Side-chain replacements in an antibody against a Haladaptatus YD repeat-containing protein

The starting design is an antibody Fv modelled against a helix and neighbouring segments of a YD repeat-containing protein from Haladaptatus, possibly a single domain of it. Structures and changes in binding alike are computed, not measured in the lab.

Target sequence: MPHRDSDYTPLSPMATEALTHLRTRFGSSESFTYEQAGRVLREHDIESVLVDDLLETLLLRGYLYEVGDNLRITD

Starting design: VH: QVQLQESGPGLVKPSQTLSLTCTVSAYSKRKVYAWNWIRQHPGKGLEWIGYILTRGSINYNPSLKSRVTISRDTSKNQFSLKLSSVTAADTAVYYCARMYSTDGFDSWGQGTTLTVSS VL: DIQMTQSPSSLSASVGDRVTITCRASQNIGSYLAWYQQKPGKVPKPLIYSASNLRSGVPSRFSGSGSGTDFTLTISSLQPEDVATYFCHQLYSDSWTFGAGTKLELK

Co-folded model of the target and the binder:
Amino acid sequence: MPHRDSDYTPLSPMATEALTHLRTRFGSSESFTYEQAGRVLREHDIESVLVDDLLETLLLRGYLYEVGDNLRITD
Amino acid sequence: QVQLQESGPGLVKPSQTLSLTCTVSAYSKRKVYAWNWIRQHPGKGLEWIGYILTRGSINYNPSLKSRVTISRDTSKNQFSLKLSSVTAADTAVYYCARMYSTDGFDSWGQGTTLTVSS
Amino acid sequence: DIQMTQSPSSLSASVGDRVTITCRASQNIGSYLAWYQQKPGKVPKPLIYSASNLRSGVPSRFSGSGSGTDFTLTISSLQPEDVATYFCHQLYSDSWTFGAGTKLELK
Repeated sequence: MPHRDSDYTPLSPMATEALTHLRTRFGSSESFTYEQAGRVLREHDIESVLVDDLLETLLLRGYLYEVGDNLRITD
Repeated sequence: QVQLQESGPGLVKPSQTLSLTCTVSAYSKRKVYAWNWIRQHPGKGLEWIGYILTRGSINYNPSLKSRVTISRDTSKNQFSLKLSSVTAADTAVYYCARMYSTDGFDSWGQGTTLTVSS
Repeated sequence: DIQMTQSPSSLSASVGDRVTITCRASQNIGSYLAWYQQKPGKVPKPLIYSASNLRSGVPSRFSGSGSGTDFTLTISSLQPEDVATYFCHQLYSDSWTFGAGTKLELK
């Protein structure tokens, strides 16, 4: 998945925060599960009810992508 | 190859709630797709209504948000549109459509005409 | 709201002609633009994503170019089955918008 030149789509402040936490925890080639991602976000005080919405938003916008049942961060 | 099919009443009276269902041949529960409603007014272009993502996140066109509800039933491979307080201005062909990421719509239903008339 | 201005609104061309349709965004949308073809009486069909990437099964005579605010759909040699209305669609913002369409007819 090429893509992601310097013109990323805009994210809400909460989605930007979520992405930052994921980038801090996971490497660019590292696969992680939805549960692992959710745990990272909850550890940073993001409310559990928002976690799925934030992850789906990041996937829709292309900041994350799916590999099998796992996620990776888009470079 | 995914297939999408709209179903609904065809005719709705003013002030009623329009209700449409989209049945999907292969509703993925893992891969995040945006499952959209779009309409095309007679003699006019396309208007995006909103989407529901595979895992339930929703986004609506701000101009319609106060009247729109989109929902899903993954056990039936369906997602639905309700549009309340309809007027003649809501007469259109209504499509459901799938999008992966921001790549645009890759699959469209056949469309269903909804007429709002007394 | 990001306004998408398509031009021309309609055109007639002969088989074999090179056809160019443009789409202009009211602000920079990067490459977050798609093109669709809608034949008379049919549903829209995807042609191009991310401004320039041809969808699977779309004839190679179709191409897209541009980034930022100005985008072009080109048909290198018009065929009779290309009679349709063509729409652009921006996917940059949270409220997706379409161009008004360009109706292409045979001369």

H: and L: mark the antibody's heavy and light chains, each numbered sequentially, and unprefixed residues are the target's. CDR-H2 lies against helical Asp53, Glu56 and Leu60, while CDR-H3 hydrogen-bonds to the Leu60 backbone. CDR-H1 reaches Leu59, Glu66 and Asp69. The light chain meets Arg4, Thr9, Pro10 and Arg61.

1. L:Asp94, in CDR-L3, forms a salt bridge with Arg61. Does the L:D94S variant weaken or strengthen the association with the target? Result: It is predicted to weaken it. No reliable pose emerges, probably because neutral serine cannot replace the charge pairing.

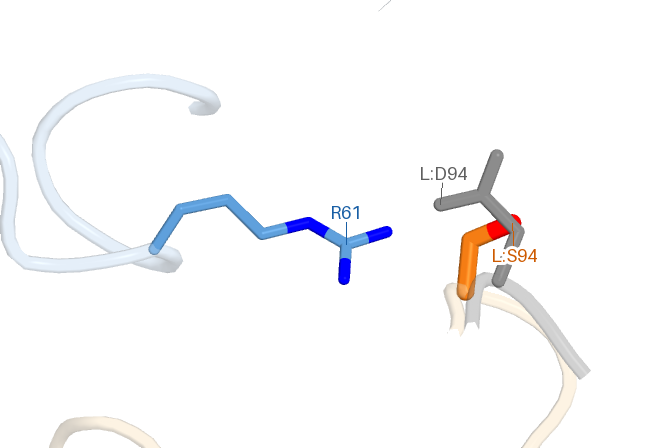
L:D94S overlaid on the earlier pose near Arg61, with the old side chain gray, the new one orange and target residues blue. Here and below, any dashes link polar atoms that lie close in one sampled model; the text goes by what most predictions agree on, which may be fewer bonds.

2. H:Leu53, in CDR-H2, rests against Glu56 and Leu60, and L:Ser93 grazes Arg61. Do H:L53N and L:S93G together strengthen the binder's hold? Result: No, predicted binding gets weaker. The binder's placement becomes uncertain. Asparagine may suit Leu60 poorly and glycine may loosen CDR-L3, but their effects cannot be separated.

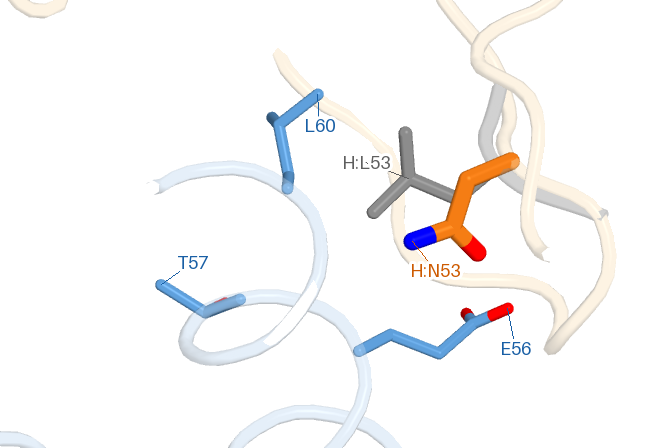
H:L53N overlaid on the earlier pose near Glu56, Thr57 and Leu60.

3. Were the binder to carry L:D94G, removing the side chain that pairs with Arg61, how would it fare? Result: Likely worse than the best design so far, still the starting one. Again no dependable pose appears. Serine and glycine both lack the negative charge, which suggests that the salt bridge matters.

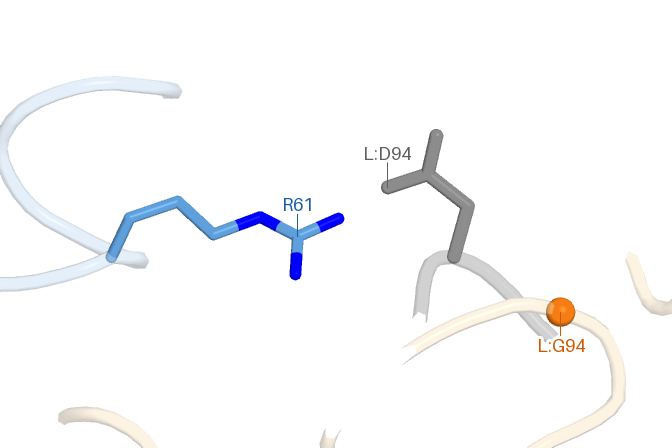
L:D94G overlaid on the earlier pose near Arg61.

4. H:Ser101, in CDR-H3, hydrogen-bonds to the Leu60 backbone. Does H:S101Q weaken or strengthen the association? Result: It greatly strengthens the predicted association and is carried forward. Glutamine gives up that bond and lies against Gly62. L:Tyr32 trades its hydrogen bond to Arg4 for one to the Asp7 backbone and meets Tyr8, while the L:Ser93 backbone bonds to Arg61. The longer polar side chain may let both chains settle more favorably.

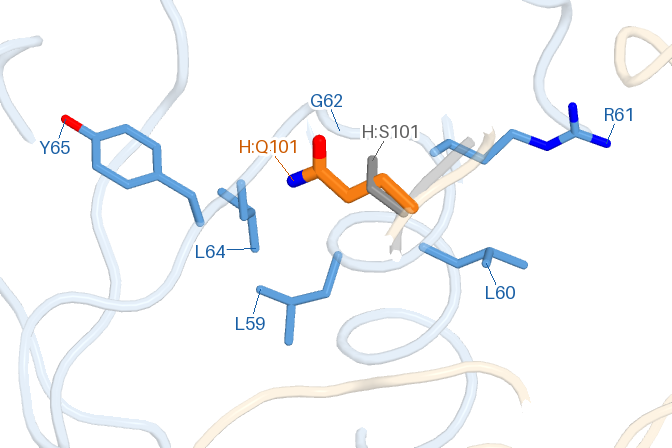
H:S101Q with Leu59, Leu60, Arg61, Gly62, Leu64 and Tyr65.

5. H:Tyr51, in CDR-H2, leans on Leu60. Does H:Y51L strengthen the binder's hold? Result: No, modelled binding gets weaker. Leucine only brushes Leu60, so hydrophobic character alone seems insufficient without the ring's reach and breadth.

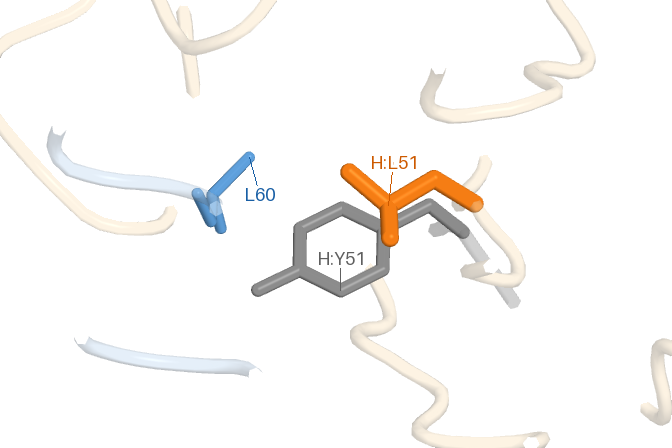
H:Y51L beside Leu60.

6. H:Thr54, also in CDR-H2, has only faint contact with Glu56. How would a binder carrying H:T54S fare? Result: Likely worse than the best design so far. Serine keeps the faint contact, and H:Ser57 gains packing against Asp53. These contacts do not explain the loss, though threonine's branched side chain may help shape the loop.

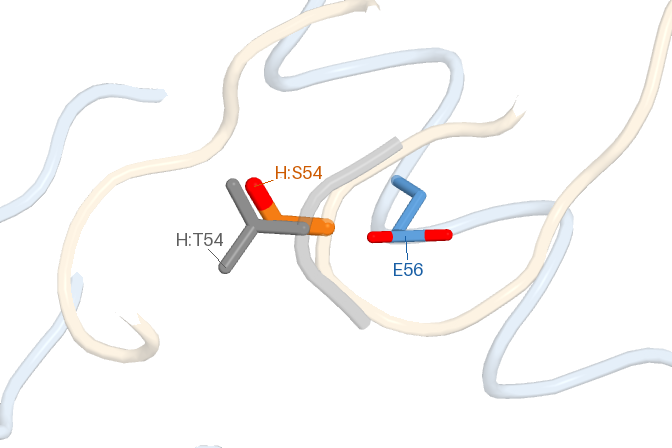
H:T54S beside Glu56.

7. H:Tyr100, in CDR-H3, skims Glu66. Does H:Y100R weaken or strengthen the association? Result: It is predicted to weaken it greatly. Despite the nearby acid, arginine finds no lasting target contact. L:Tyr32 returns to Arg4 and the L:Ser93 backbone loses Arg61, undoing part of the rearrangement seen with H:S101Q. The tyrosine may support the loop's shape.

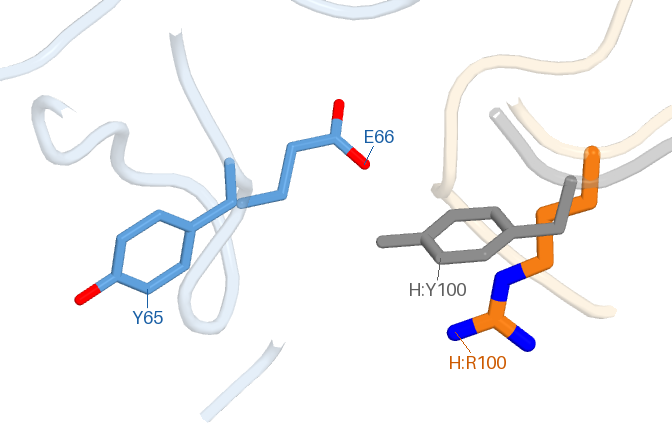
H:Y100R near Tyr65 and Glu66.

8. Does H:Y100D, placing an acid where that tyrosine skims Glu66, strengthen the binder's hold? Result: No, predicted binding gets much weaker. The complex has no trustworthy pose. Repulsion from Glu66 could contribute, but since both charges do badly, losing the aromatic ring is the likelier common cause.

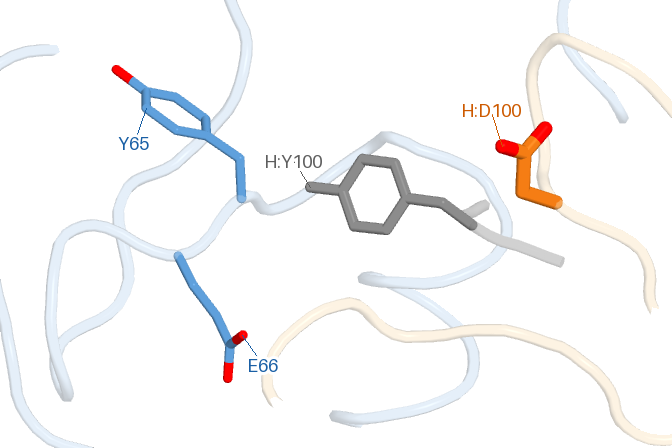
H:Y100D near Tyr65 and Glu66.

9. L:Tyr92, in CDR-L3, sits against Thr9 and Pro10, and its backbone hydrogen-bonds to Arg61. How would a binder carrying L:Y92F fare? Result: Likely on par with the best design so far, which stays in place. Phenylalanine keeps these contacts and adds Tyr8. L:Asn28 also meets Tyr8, while L:Tyr32 loses its contacts with Asp7, Tyr8 and Thr9. The hydroxyl appears dispensable, with gains and losses roughly balancing.

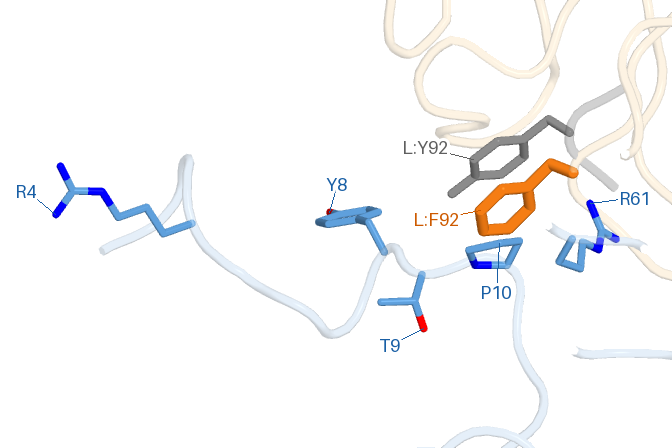
L:Y92F with Arg4, Tyr8, Thr9, Pro10 and Arg61.

10. H:Ser57, in CDR-H2, hydrogen-bonds to Asp53 and Glu56, and L:Leu91 lightly touches Thr9 and Arg61. Do H:S57D and L:L91H together weaken or strengthen the association? Result: They sharply weaken the predicted association. No convincing pose remains. Aspartate would replace a hydrogen-bond donor with a negative charge facing two acids, a plausible cause, although the histidine may also contribute.

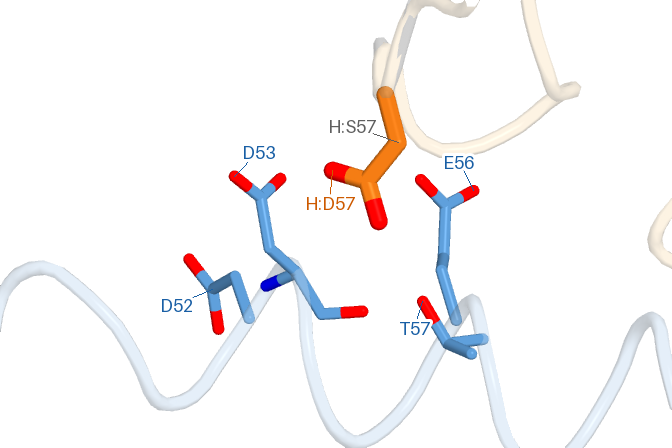
H:S57D overlaid on the earlier pose near Asp52, Asp53, Glu56 and Thr57.

11. Does H:L53P, replacing the leucine that rests on Glu56 and Leu60, strengthen the binder's hold? Result: No, computed binding gets much weaker. Proline keeps only Glu56, and the pose shifts. H:Tyr51 leaves Leu60, H:Arg55 leaves Tyr34, and the H:Val32 backbone loses its bond to Glu66. New CDR-H1 contacts, including a salt bridge from H:Arg30 to Glu66, do not compensate. Proline probably covers Leu60 poorly and may distort the loop.

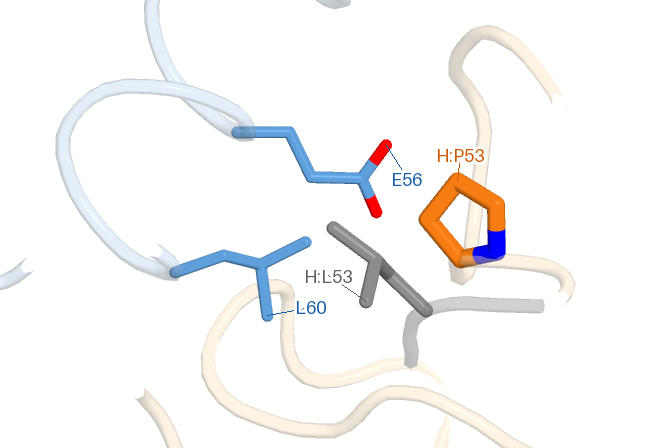
H:L53P with Glu56 and Leu60.

12. H:Leu53 contacts Glu56 and Leu60, while L:Tyr92 contacts Thr9, Pro10 and Arg61. How would a binder carrying H:L53Y and L:Y92H fare? Result: Likely far worse than the best design so far. The new tyrosine adds Leu59 and bonds to the Leu60 backbone, while histidine keeps Pro10 and Arg61 but loses Thr9. Hydrogen bonds from the H:Val32 backbone to Glu66, the H:Arg55 backbone to Glu56 and L:Tyr32 to Asp7 disappear. Crowding at the helix or poorer packing by histidine could be responsible, and neither is tested alone.

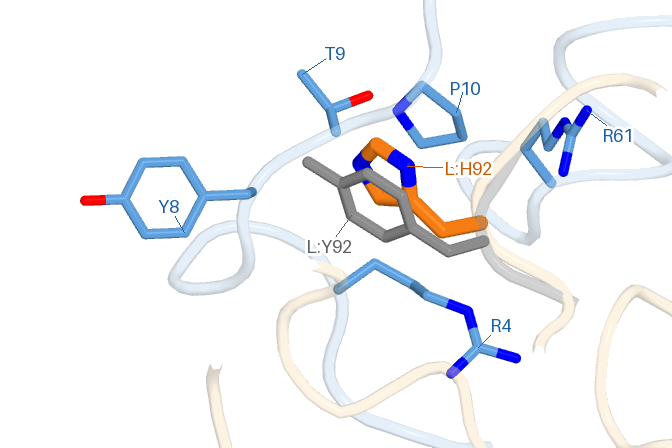
L:Y92H with Arg4, Tyr8, Thr9, Pro10 and Arg61.

13. H:Lys31, in CDR-H1, lies against Glu66, and H:Ser57 hydrogen-bonds to Asp53 and Glu56. Do H:K31R and H:S57T together weaken or strengthen the association? Result: They are predicted to strengthen it, and both are carried forward. Arginine only grazes Glu66. Threonine keeps serine's hydrogen bonds and adds packing against Asp53, while the H:Thr54 backbone gains a bond to Glu56. A snugger CDR-H2 is a plausible reason, but neither replacement can be credited alone.

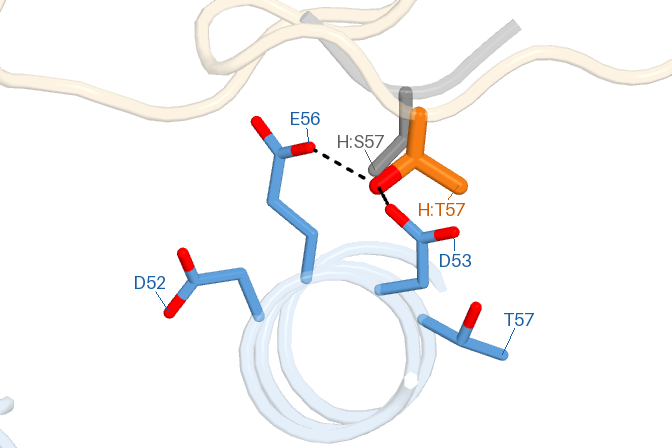
H:S57T with Asp52, Asp53, Glu56 and Thr57.

14. In the current design, H:Gln101 lightly touches Leu59, Leu60, Gly62 and Leu64. Does H:Q101M strengthen the binder's hold? Result: No, predicted binding gets much weaker. Methionine retains these faint contacts except Leu64, too small a change to explain the drop. As the side chains are similar in length, glutamine's polar amide may be what matters.

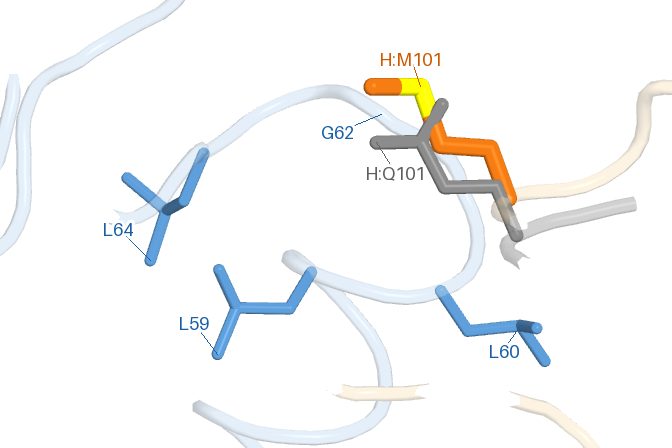
H:Q101M with Leu59, Leu60, Gly62 and Leu64.

15. Were the binder to carry H:Q101I, replacing the same lightly engaged glutamine, how would it fare? Result: Likely far worse than the best design so far. Isoleucine presses against Leu60 and Arg61, and H:Val32 and H:Tyr100 also meet Leu60. However, H:Tyr51 loses Leu60 and the H:Val32 backbone loses its bond to Glu66. The branched, nonpolar side chain seems to rearrange the interface at the expense of useful contacts.

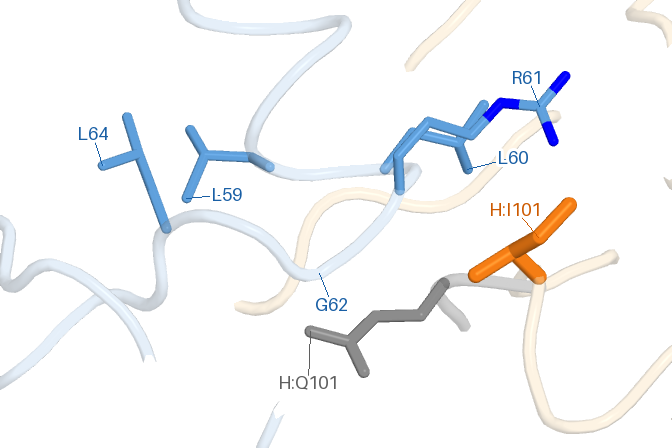
H:Q101I with Leu59, Leu60, Arg61, Gly62 and Leu64.

The best design overall carries H:S101Q, H:K31R and H:S57T. It is predicted to bind far better than the starting design, although its modelled interface is only moderately certain.

Final design: VH: QVQLQESGPGLVKPSQTLSLTCTVSAYSKRRVYAWNWIRQHPGKGLEWIGYILTRGTINYNPSLKSRVTISRDTSKNQFSLKLSSVTAADTAVYYCARMYQTDGFDSWGQGTTLTVSS VL: DIQMTQSPSSLSASVGDRVTITCRASQNIGSYLAWYQQKPGKVPKPLIYSASNLRSGVPSRFSGSGSGTDFTLTISSLQPEDVATYFCHQLYSDSWTFGAGTKLELK

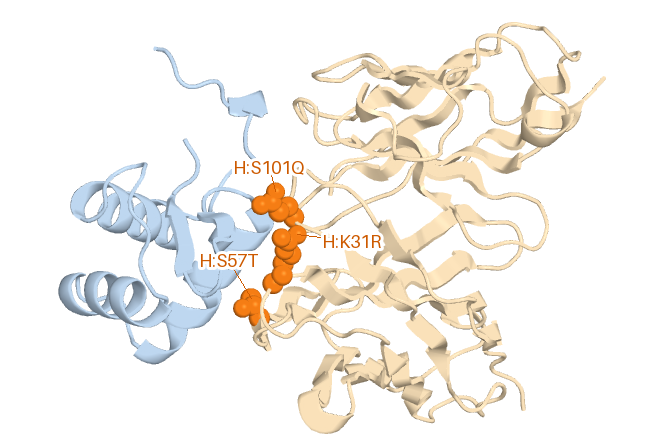
The final complex, with the target pale blue, the binder pale orange and side chains that differ from the start as orange spheres.

Against this target, the predictions favor a CDR-H2 fitted closely to the helix. Leu60 is best covered by the ring of H:Tyr51 and the aliphatic H:Leu53. Asp53 and Glu56 suit a small hydroxyl donor at H:57, backed by the loop's backbone bonds to Glu56. Threonine is favored at H:54, and also at H:57 when accompanied by H:Arg31. On the light chain, Arg61 calls for an acid at L:94, and Thr9 and Pro10 accept tyrosine or phenylalanine at L:92. H:Arg30 paired with Asp69 and H:Val32 against Leu59 and Glu66 complete the interface, though neither is varied.

In CDR-H3, the predictions favor long, polar glutamine at H:101 and tyrosine at H:100, despite their sparse contacts. They disfavor methionine or isoleucine at H:101, either charge at H:100, proline at H:53, loss of the L:94 acid and, less certainly, an acid at H:57. Extra contacts are not expected to help when they displace the existing packing and backbone hydrogen bonds.